The target was bacterial alkyl hydroperoxide reductase C.

Target sequence: MQMIDQPAPQFTAQAVFDGGEIKNITLSDYKGKWVVLFFYPLDFTFVCPTELTQFREHLPDFAKTNSVLIGASVDSVHSHKRWLRDDLGNLGYPLIADLTKRIARDYGILLEERGIATRATFIIDPDQKIQYMGIHNTSVGRDAKEVLRVLHGLQTGELCGAGWKQGEQHVVTLK

Starting minibinder sequence: GDDEDYGRAFEEMLRDEFRRMSEREIEVNYNRHKRGAHRLKPEVGEDPDPRIIHRVIVKLLREYGFLSEEDIRLLR

Structure prediction before any mutation:
């Protein structure tokens, strides 16, 4: 179901932060900020870590946009803690443990027969409405630069032409 | 009661990734997953997710011929 410009499904869930610290995340606590929420299938696989590390590489760019970056998968906090400790190191953003799969289901991106999330990215605006949904097949990793490009365009409040990148002219300057 | 379902989902995805990777790509990632599997060996009272992940990774690396006899002994 299309969710653009509709209220983002609300949640409170445990998440693993830098250093393995476990805290709750409540989405409504981020009112007033942009939220980039991305789902990935599973910890300890091959494609997923390339995505998490790419998002980490671009974290300074996201920080410039008054946005927060949050990852999510169906893995437990224990899997997340071990994965960060043993393989990835600190990410600079938290990983939600969607163990009950409720969040992935509410966002419409749970692969029900497999019990895992697809590679889905949501941009949620400061009013808690979804303004972007990007969904990839599990075999193709997403591009953090494309997410940033869309976020920048959304934040201008202007009409952005095809392939628009920050700094380019808008299609129509209507005031 | 979803331990078996979780293990099946993880195995299915990892097999699909192996199938889509070149032998060289699998060899490069072999050592990382082998070390990850070893570090995830379960201890008494530990949460089931790391245990399930460990078993599947070892199973697949063994099936695909990436574990020596010495590796198998060390990972048991």
């Amino acid at each position: 179901m299309q969710m653009i410009d509709q209220p983002a499904p609300q949640f409170t869930a445990q998440a693993v932060f830098d250093g393995g610290e476990i805290k709750n995340i409540t989405l409504s606590d981020y009112k007033g900020k942009w939220v980039v929420l991305f789902f990935y299938p599973l910890d300890f696989t091959f494609v997923c870590p390339t995505e998490l590390t790419q998002f980490r590489e671009h974290l300074p760019d996201f920080a410039k946009t008054n946005s927060v970056l949050i990852g999510a998968s169906v893995d437990s906090v224990h899997s997340h803690k071990r994965w960060l400790r043993d393989d990835l190191g600190n990410l600079g953003y938290p990983l939600i443990a969607d163990l009950t799969k409720r969040i992935a289901r509410d966002y419409g991106i749970l692969l029900e027969e497999r019990g895992i999330a697809t590679r889905a990215t949501f941009i949620i605006d400061p009013d808690q409405k979804i303004q972007y949904m990007g969904i990839h097949n599990t075999s193709v990793g997403r591009d953090a630069k494309e997410v940033l490009r869309v976020l920048h365009g959304l934040q201008t409040g202007e009409l952005c032409g095809a392939g628009w990148k920050q700094g380019e002219q808008h299609v129509v300057t209507l005031k | 009661g979803d331990d078996e379902d979780y293990g099946r989902a993880f195995e299915e995805m990892l097999r699909d990734e192996f199938r889509r990777m070149s032998e060289r790509e699998i060899e490069v990632n072999y050592n990382r997953h082998k070390r990850g599997a070893h570090r995830l060996k379960p201890e008494v009272g530990e949460d089931p997710d790391p245990r399930i992940i460990h078993r599947v990774i070892v199973k697949l690396l063994r099936e695909y011929g990436f574990l020596s006899e010495e590796d198998i002994r060390l990972l048991r």

All structures and outcomes below were computed, and none was measured experimentally.

## Candidate 1: Arg39Tyr

Arg39Tyr, in the binder's second helix, ranked lower than the starting design. Arg39 had formed salt bridges with target Asp86 and Asp87. The variant could not be placed reliably on the target, so the lost charge pairing was only a possible cause. Arginine stayed.

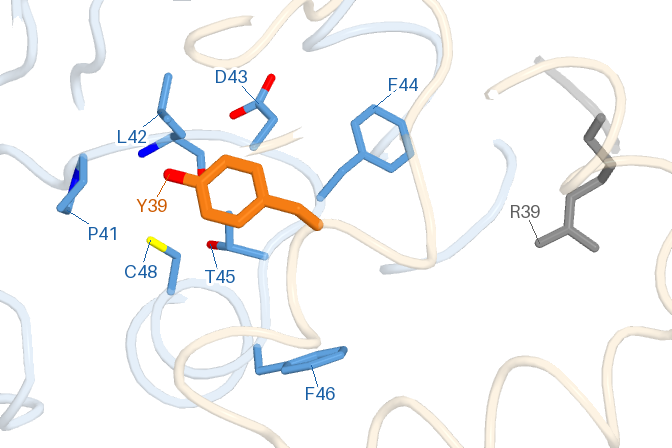
Arg39Tyr laid onto the earlier pose, with the old side chain gray, the new one orange and target residues, including Phe44 and Phe46, blue. Here and below, any dashes link polar atoms that lie close in one sampled model; the text counts only contacts that most of the models share.

## Candidate 2: Asp49Gln

Asp49Gln, in the third helix, was predicted to improve binding. Glutamine kept aspartate's packing and hydrogen bonds with target Ser76 and also lay against Asp75. A longer, neutral side chain probably suited that acidic neighbor better. This candidate became the running best.

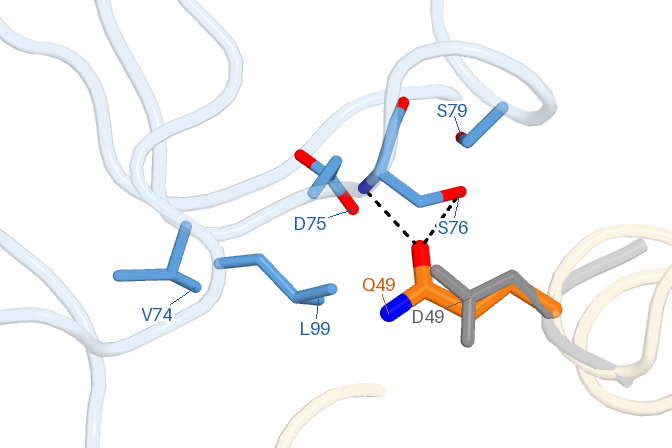
Asp49Gln beside target Val74, Asp75 and Ser76.

## Candidate 3: Asp5Gln/Pro50Leu

Predicted affinity was higher with Asp5Gln/Pro50Leu, in the first and third helices. Asp5 had made no lasting contact, whereas Gln5 hydrogen-bonded to the backbone of target Glu112 and Glu113 and rested against Arg114 and Gly115. Pro50 had touched only target His78, while Leu50 also reached Phe44, Ser79 and Arg82. Binder Gln49 lost its bond to the target's Ser76 side chain. Either substitution could have supplied the benefit, and both were carried forward.

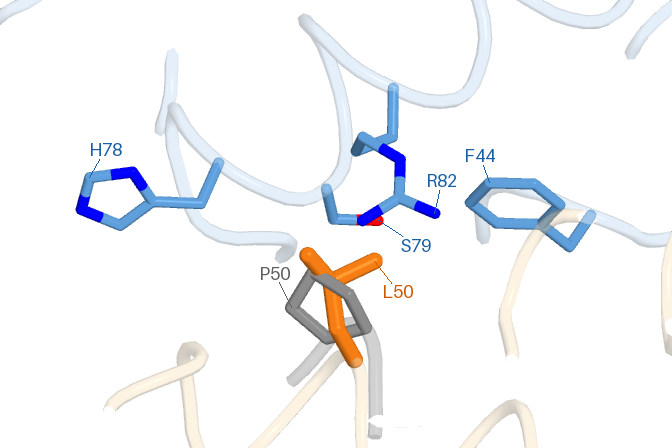
Pro50Leu among target Phe44, His78, Ser79 and Arg82.

## Candidate 4: Gly36Ile

The predicted effect of Gly36Ile, in the second helix, was positive. Glycine had no stable contact, but isoleucine packed against target Phe44 and Asp87, plausibly filling a gap beside the aromatic ring. Binder Asp2 and Arg32 gained salt bridges to target Lys101 and Asp87, respectively, although binder Leu50 no longer touched Phe44. Ile36 joined the running best.

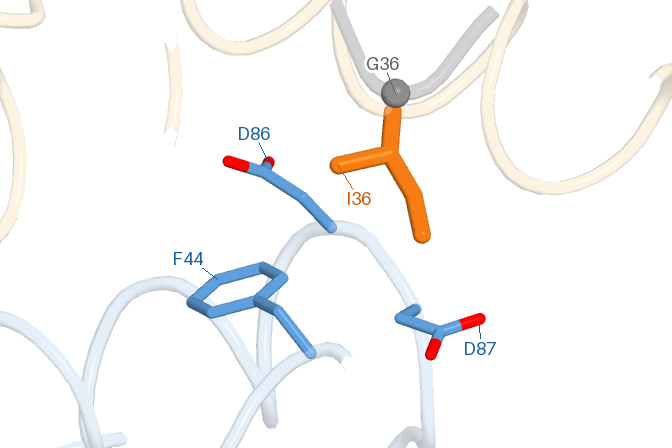
Gly36Ile near target Phe44, Asp86 and Asp87.

## Candidate 5: Gln5Leu

Gln5Leu, in the first helix, left predicted affinity about unchanged. Leucine still lay against target Arg114 and Gly115, but its nonpolar side chain could not hydrogen-bond to the backbone of Glu112 and Glu113. Those bonds apparently offered little net advantage. Gln5 was retained.

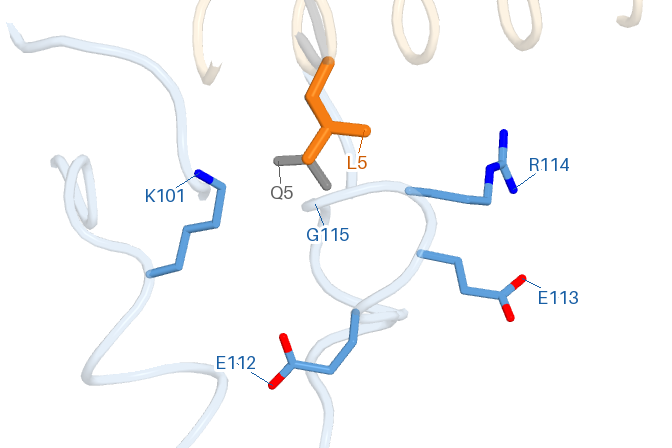
Gln5Leu with target Lys101 and the loop from Glu112 to Gly115.

## Candidate 6: Glu43Asn

Glu43Asn, in the loop after the second helix, ranked level with the running best and was not adopted. The backbone hydrogen bond to target Arg82 survived, while the salt bridge to Arg85 disappeared. That charge pair seemed dispensable, as is common where water competes for the charges.

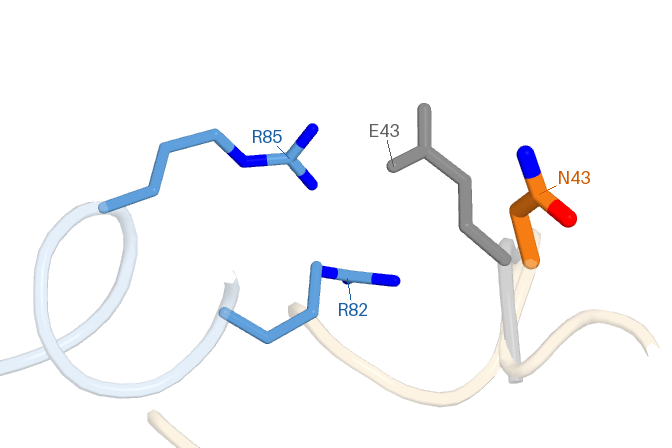
Glu43Asn beside target Arg82 and Arg85.

## Candidate 7: Leu50Phe

Leu50Phe, in the third helix, was predicted to impair binding severely. Leucine had contacted target His78, Ser79 and Arg82. Phenylalanine kept Arg82 and reached Phe44 but lost His78 and Ser79, suggesting that the rigid ring fitted poorly against this target helix. Leu50 stayed.

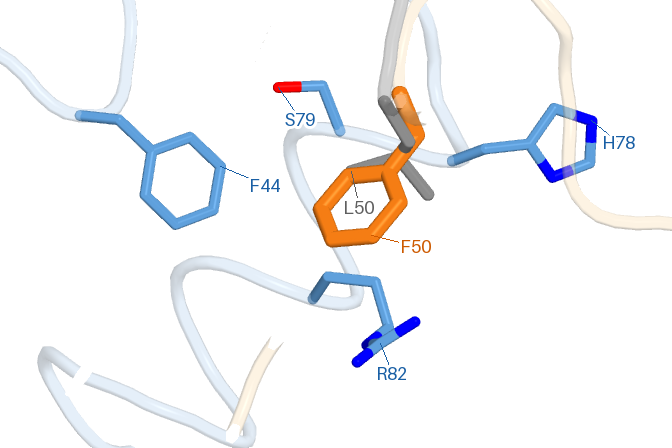
Leu50Phe with target Phe44, His78, Ser79 and Arg82.

## Candidate 8: His33Leu

The predicted effect of His33Leu, in the second helix, was neutral. Leucine preserved the packing against target Phe46 but gave up histidine's hydrogen bond to the Phe44 backbone. A new bond from binder Arg32 to the backbone of target Thr45 may have compensated. The running best kept His33.

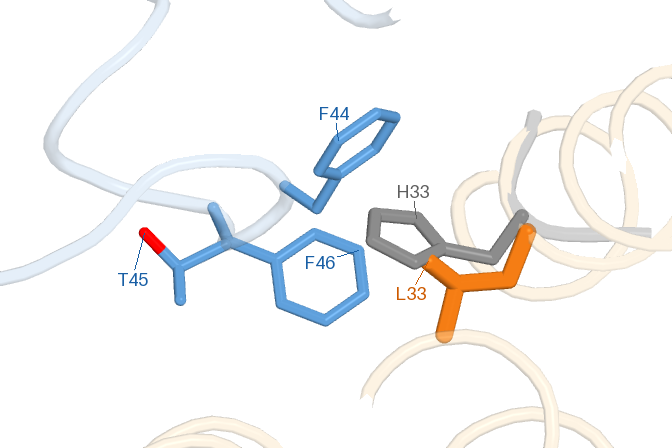
His33Leu next to target Phe44, Thr45 and Phe46.

## Candidate 9: Tyr6Pro/Asp47Asn

Tyr6Pro/Asp47Asn, in the first helix and the loop before the third, ranked far lower. Tyr6 had packed against target Leu42 and Asp75 and hydrogen-bonded to Asp75, and proline kept none of this. Asn47 still touched target His78 but lacked aspartate's hydrogen bond to Ser76. Proline's lost contacts and its tendency to distort helices offered a likely explanation, although the substitutions were never separated. Neither was kept.

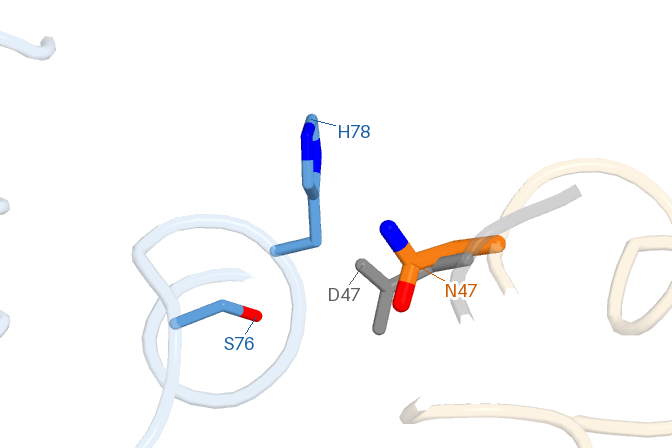
Asp47Asn beside target Ser76 and His78.

## Candidate 10: Arg39Asn

With Arg39Asn, in the second helix, predicted affinity stayed about the same. Asparagine lost the salt bridge to target Asp86 but still lay against it and kept the backbone hydrogen bond to Arg82. A positive charge thus appeared unnecessary in this design, and tyrosine's earlier result may have reflected its bulky ring. Arg39 remained.

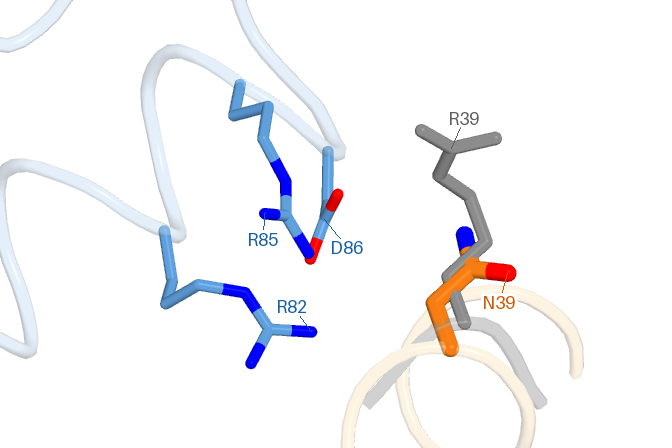
Arg39Asn near target Arg82, Arg85 and Asp86.

## Candidate 11: Val44Ala

Val44Ala, in the binder loop after the second helix, was expected to leave affinity essentially unchanged. Valine had only grazed target Arg82 and alanine made no persistent contact, so there was probably little to lose. The substitution was not carried forward.

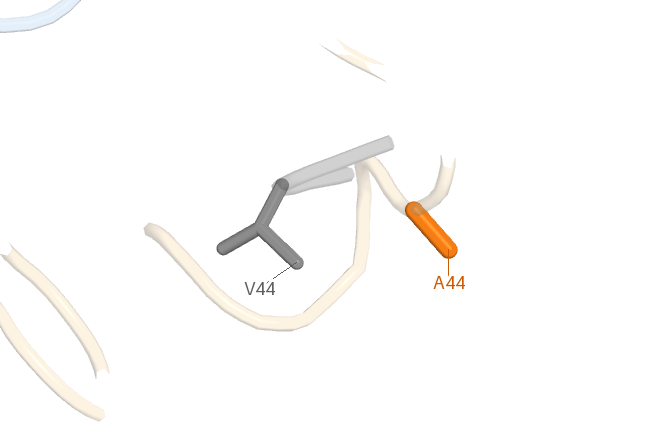
Val44Ala in the binder, with no target residue close enough to draw.

## Candidate 12: Tyr30Met

Tyr30Met, in the second helix, was expected to enhance affinity greatly. Neither side chain made sustained contact with the target. Elsewhere, binder Arg32 shifted from target Pro49 to Phe46, and binder Glu46 gained a salt bridge to target Arg82. Binder Arg39 lost its backbone bond to that arginine, and binder Leu50 lost contact with target Ser79. These exchanges did not explain so large a gain, though an effect on the binder's own fold was possible. This became the running best.

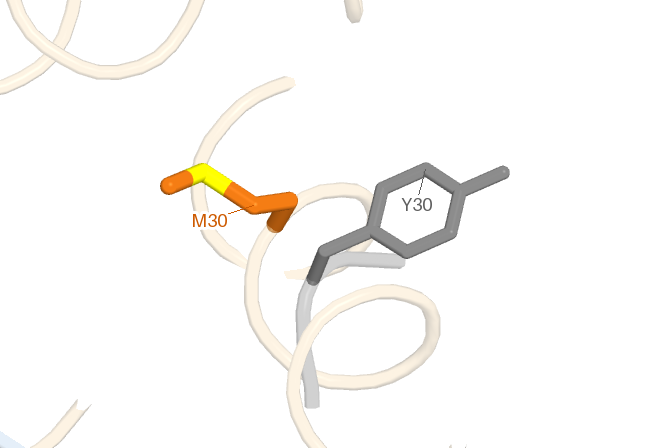
Tyr30Met in the binder, with no target residue near enough to show.

## Candidate 13: Glu43Tyr

Glu43Tyr, in the loop after the second helix, ranked about the same as the running best. Glutamate had formed salt bridges with target Arg82 and Arg85, whereas tyrosine packed against both and hydrogen-bonded to Arg85. As with asparagine, the negative charge seemed optional. Glu43 was retained.

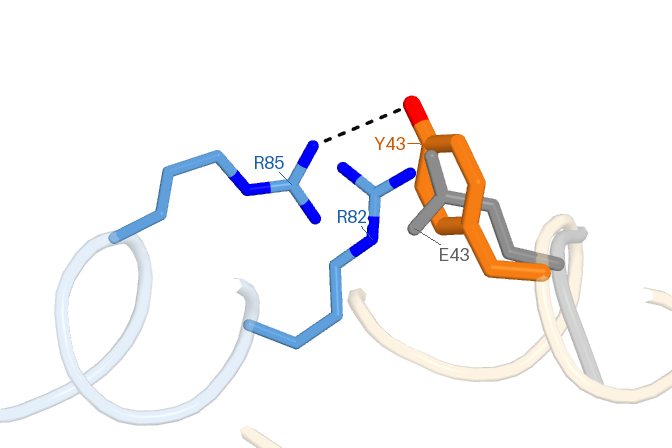
Glu43Tyr alongside target Arg82 and Arg85.

## Candidate 14: Ile36Val/Arg39Met

Predicted affinity was lower with Ile36Val/Arg39Met, both in the second helix. Valine touched target Phe44 and Asp87, as isoleucine had. Methionine kept arginine's contact with target Asp86 and regained the backbone hydrogen bond to Arg82, while binder Arg32 lost its packing against target Phe46. The smaller valine may have filled its space less well, but the contacts did not single out either substitution. Both were dropped.

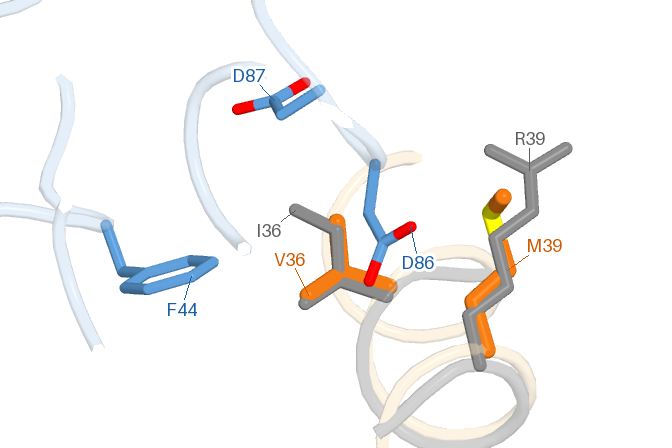
Ile36Val/Arg39Met with target Phe44, Asp86 and Asp87.

## Candidate 15: Leu50Arg

Leu50Arg, in the third helix, was expected to reduce affinity sharply. Leucine had rested against target His78 and Arg82. Arginine lost His78 and brought its positive charge close to Arg82, making repulsion a likely cause. The salt bridge from binder Asp2 to target Lys101 also disappeared. Leu50 stayed.

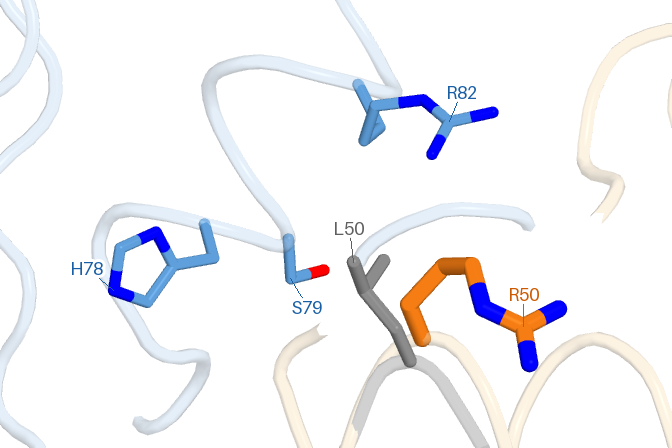
Leu50Arg near target His78, Ser79 and Arg82.

## The overall best and what the predictions favored

Candidate 12 was the overall best and ranked far higher than the start, with a confidently predicted interface. It carried Asp5Gln/Tyr30Met/Gly36Ile/Asp49Gln/Pro50Leu.

Final sequence: GDDEQYGRAFEEMLRDEFRRMSEREIEVNMNRHKRIAHRLKPEVGEDPQLRIIHRVIVKLLREYGFLSEEDIRLLR

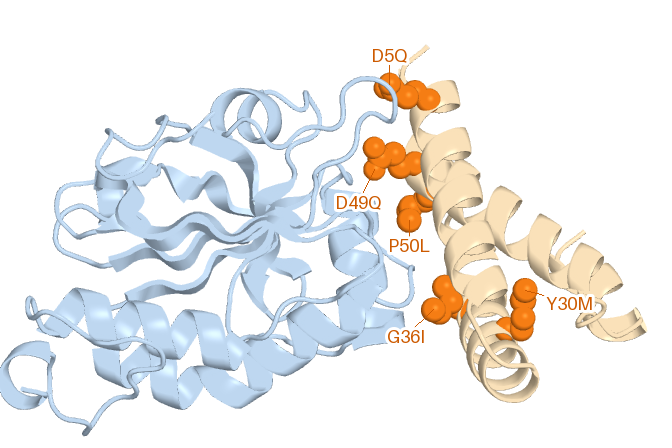
The final complex, with the target pale blue, the binder pale orange and side chains that differ from the start as orange spheres.

The predictions favored a largely hydrophobic face around the target loop bearing Leu42, Phe44, Thr45 and Phe46. Binder Tyr6, Phe10, Met13, Leu14, Phe18, Met21, Ile36 and Ile53 supplied it, while binder Glu17 hydrogen-bonded to the backbone of target Phe46 and Val47. Most of these positions were never varied, so their roles rested on modelled contacts alone.

Among the binder positions varied, the predictions favored isoleucine over glycine at 36, neutral glutamine at 49 beside target Asp75, and a medium-sized aliphatic leucine at 50 against target His78 and Arg82. They also favored methionine at 30, outside the direct interface. Leucine at 5 or 33, asparagine at 39, asparagine or tyrosine at 43 and alanine at 44 were tolerated.

The predictions argued against an aromatic ring or a positive charge at binder position 50 and, with an uncertain pose, tyrosine at 39. They also disfavored Tyr6Pro/Asp47Asn and Ile36Val/Arg39Met, each assessed only as a pair.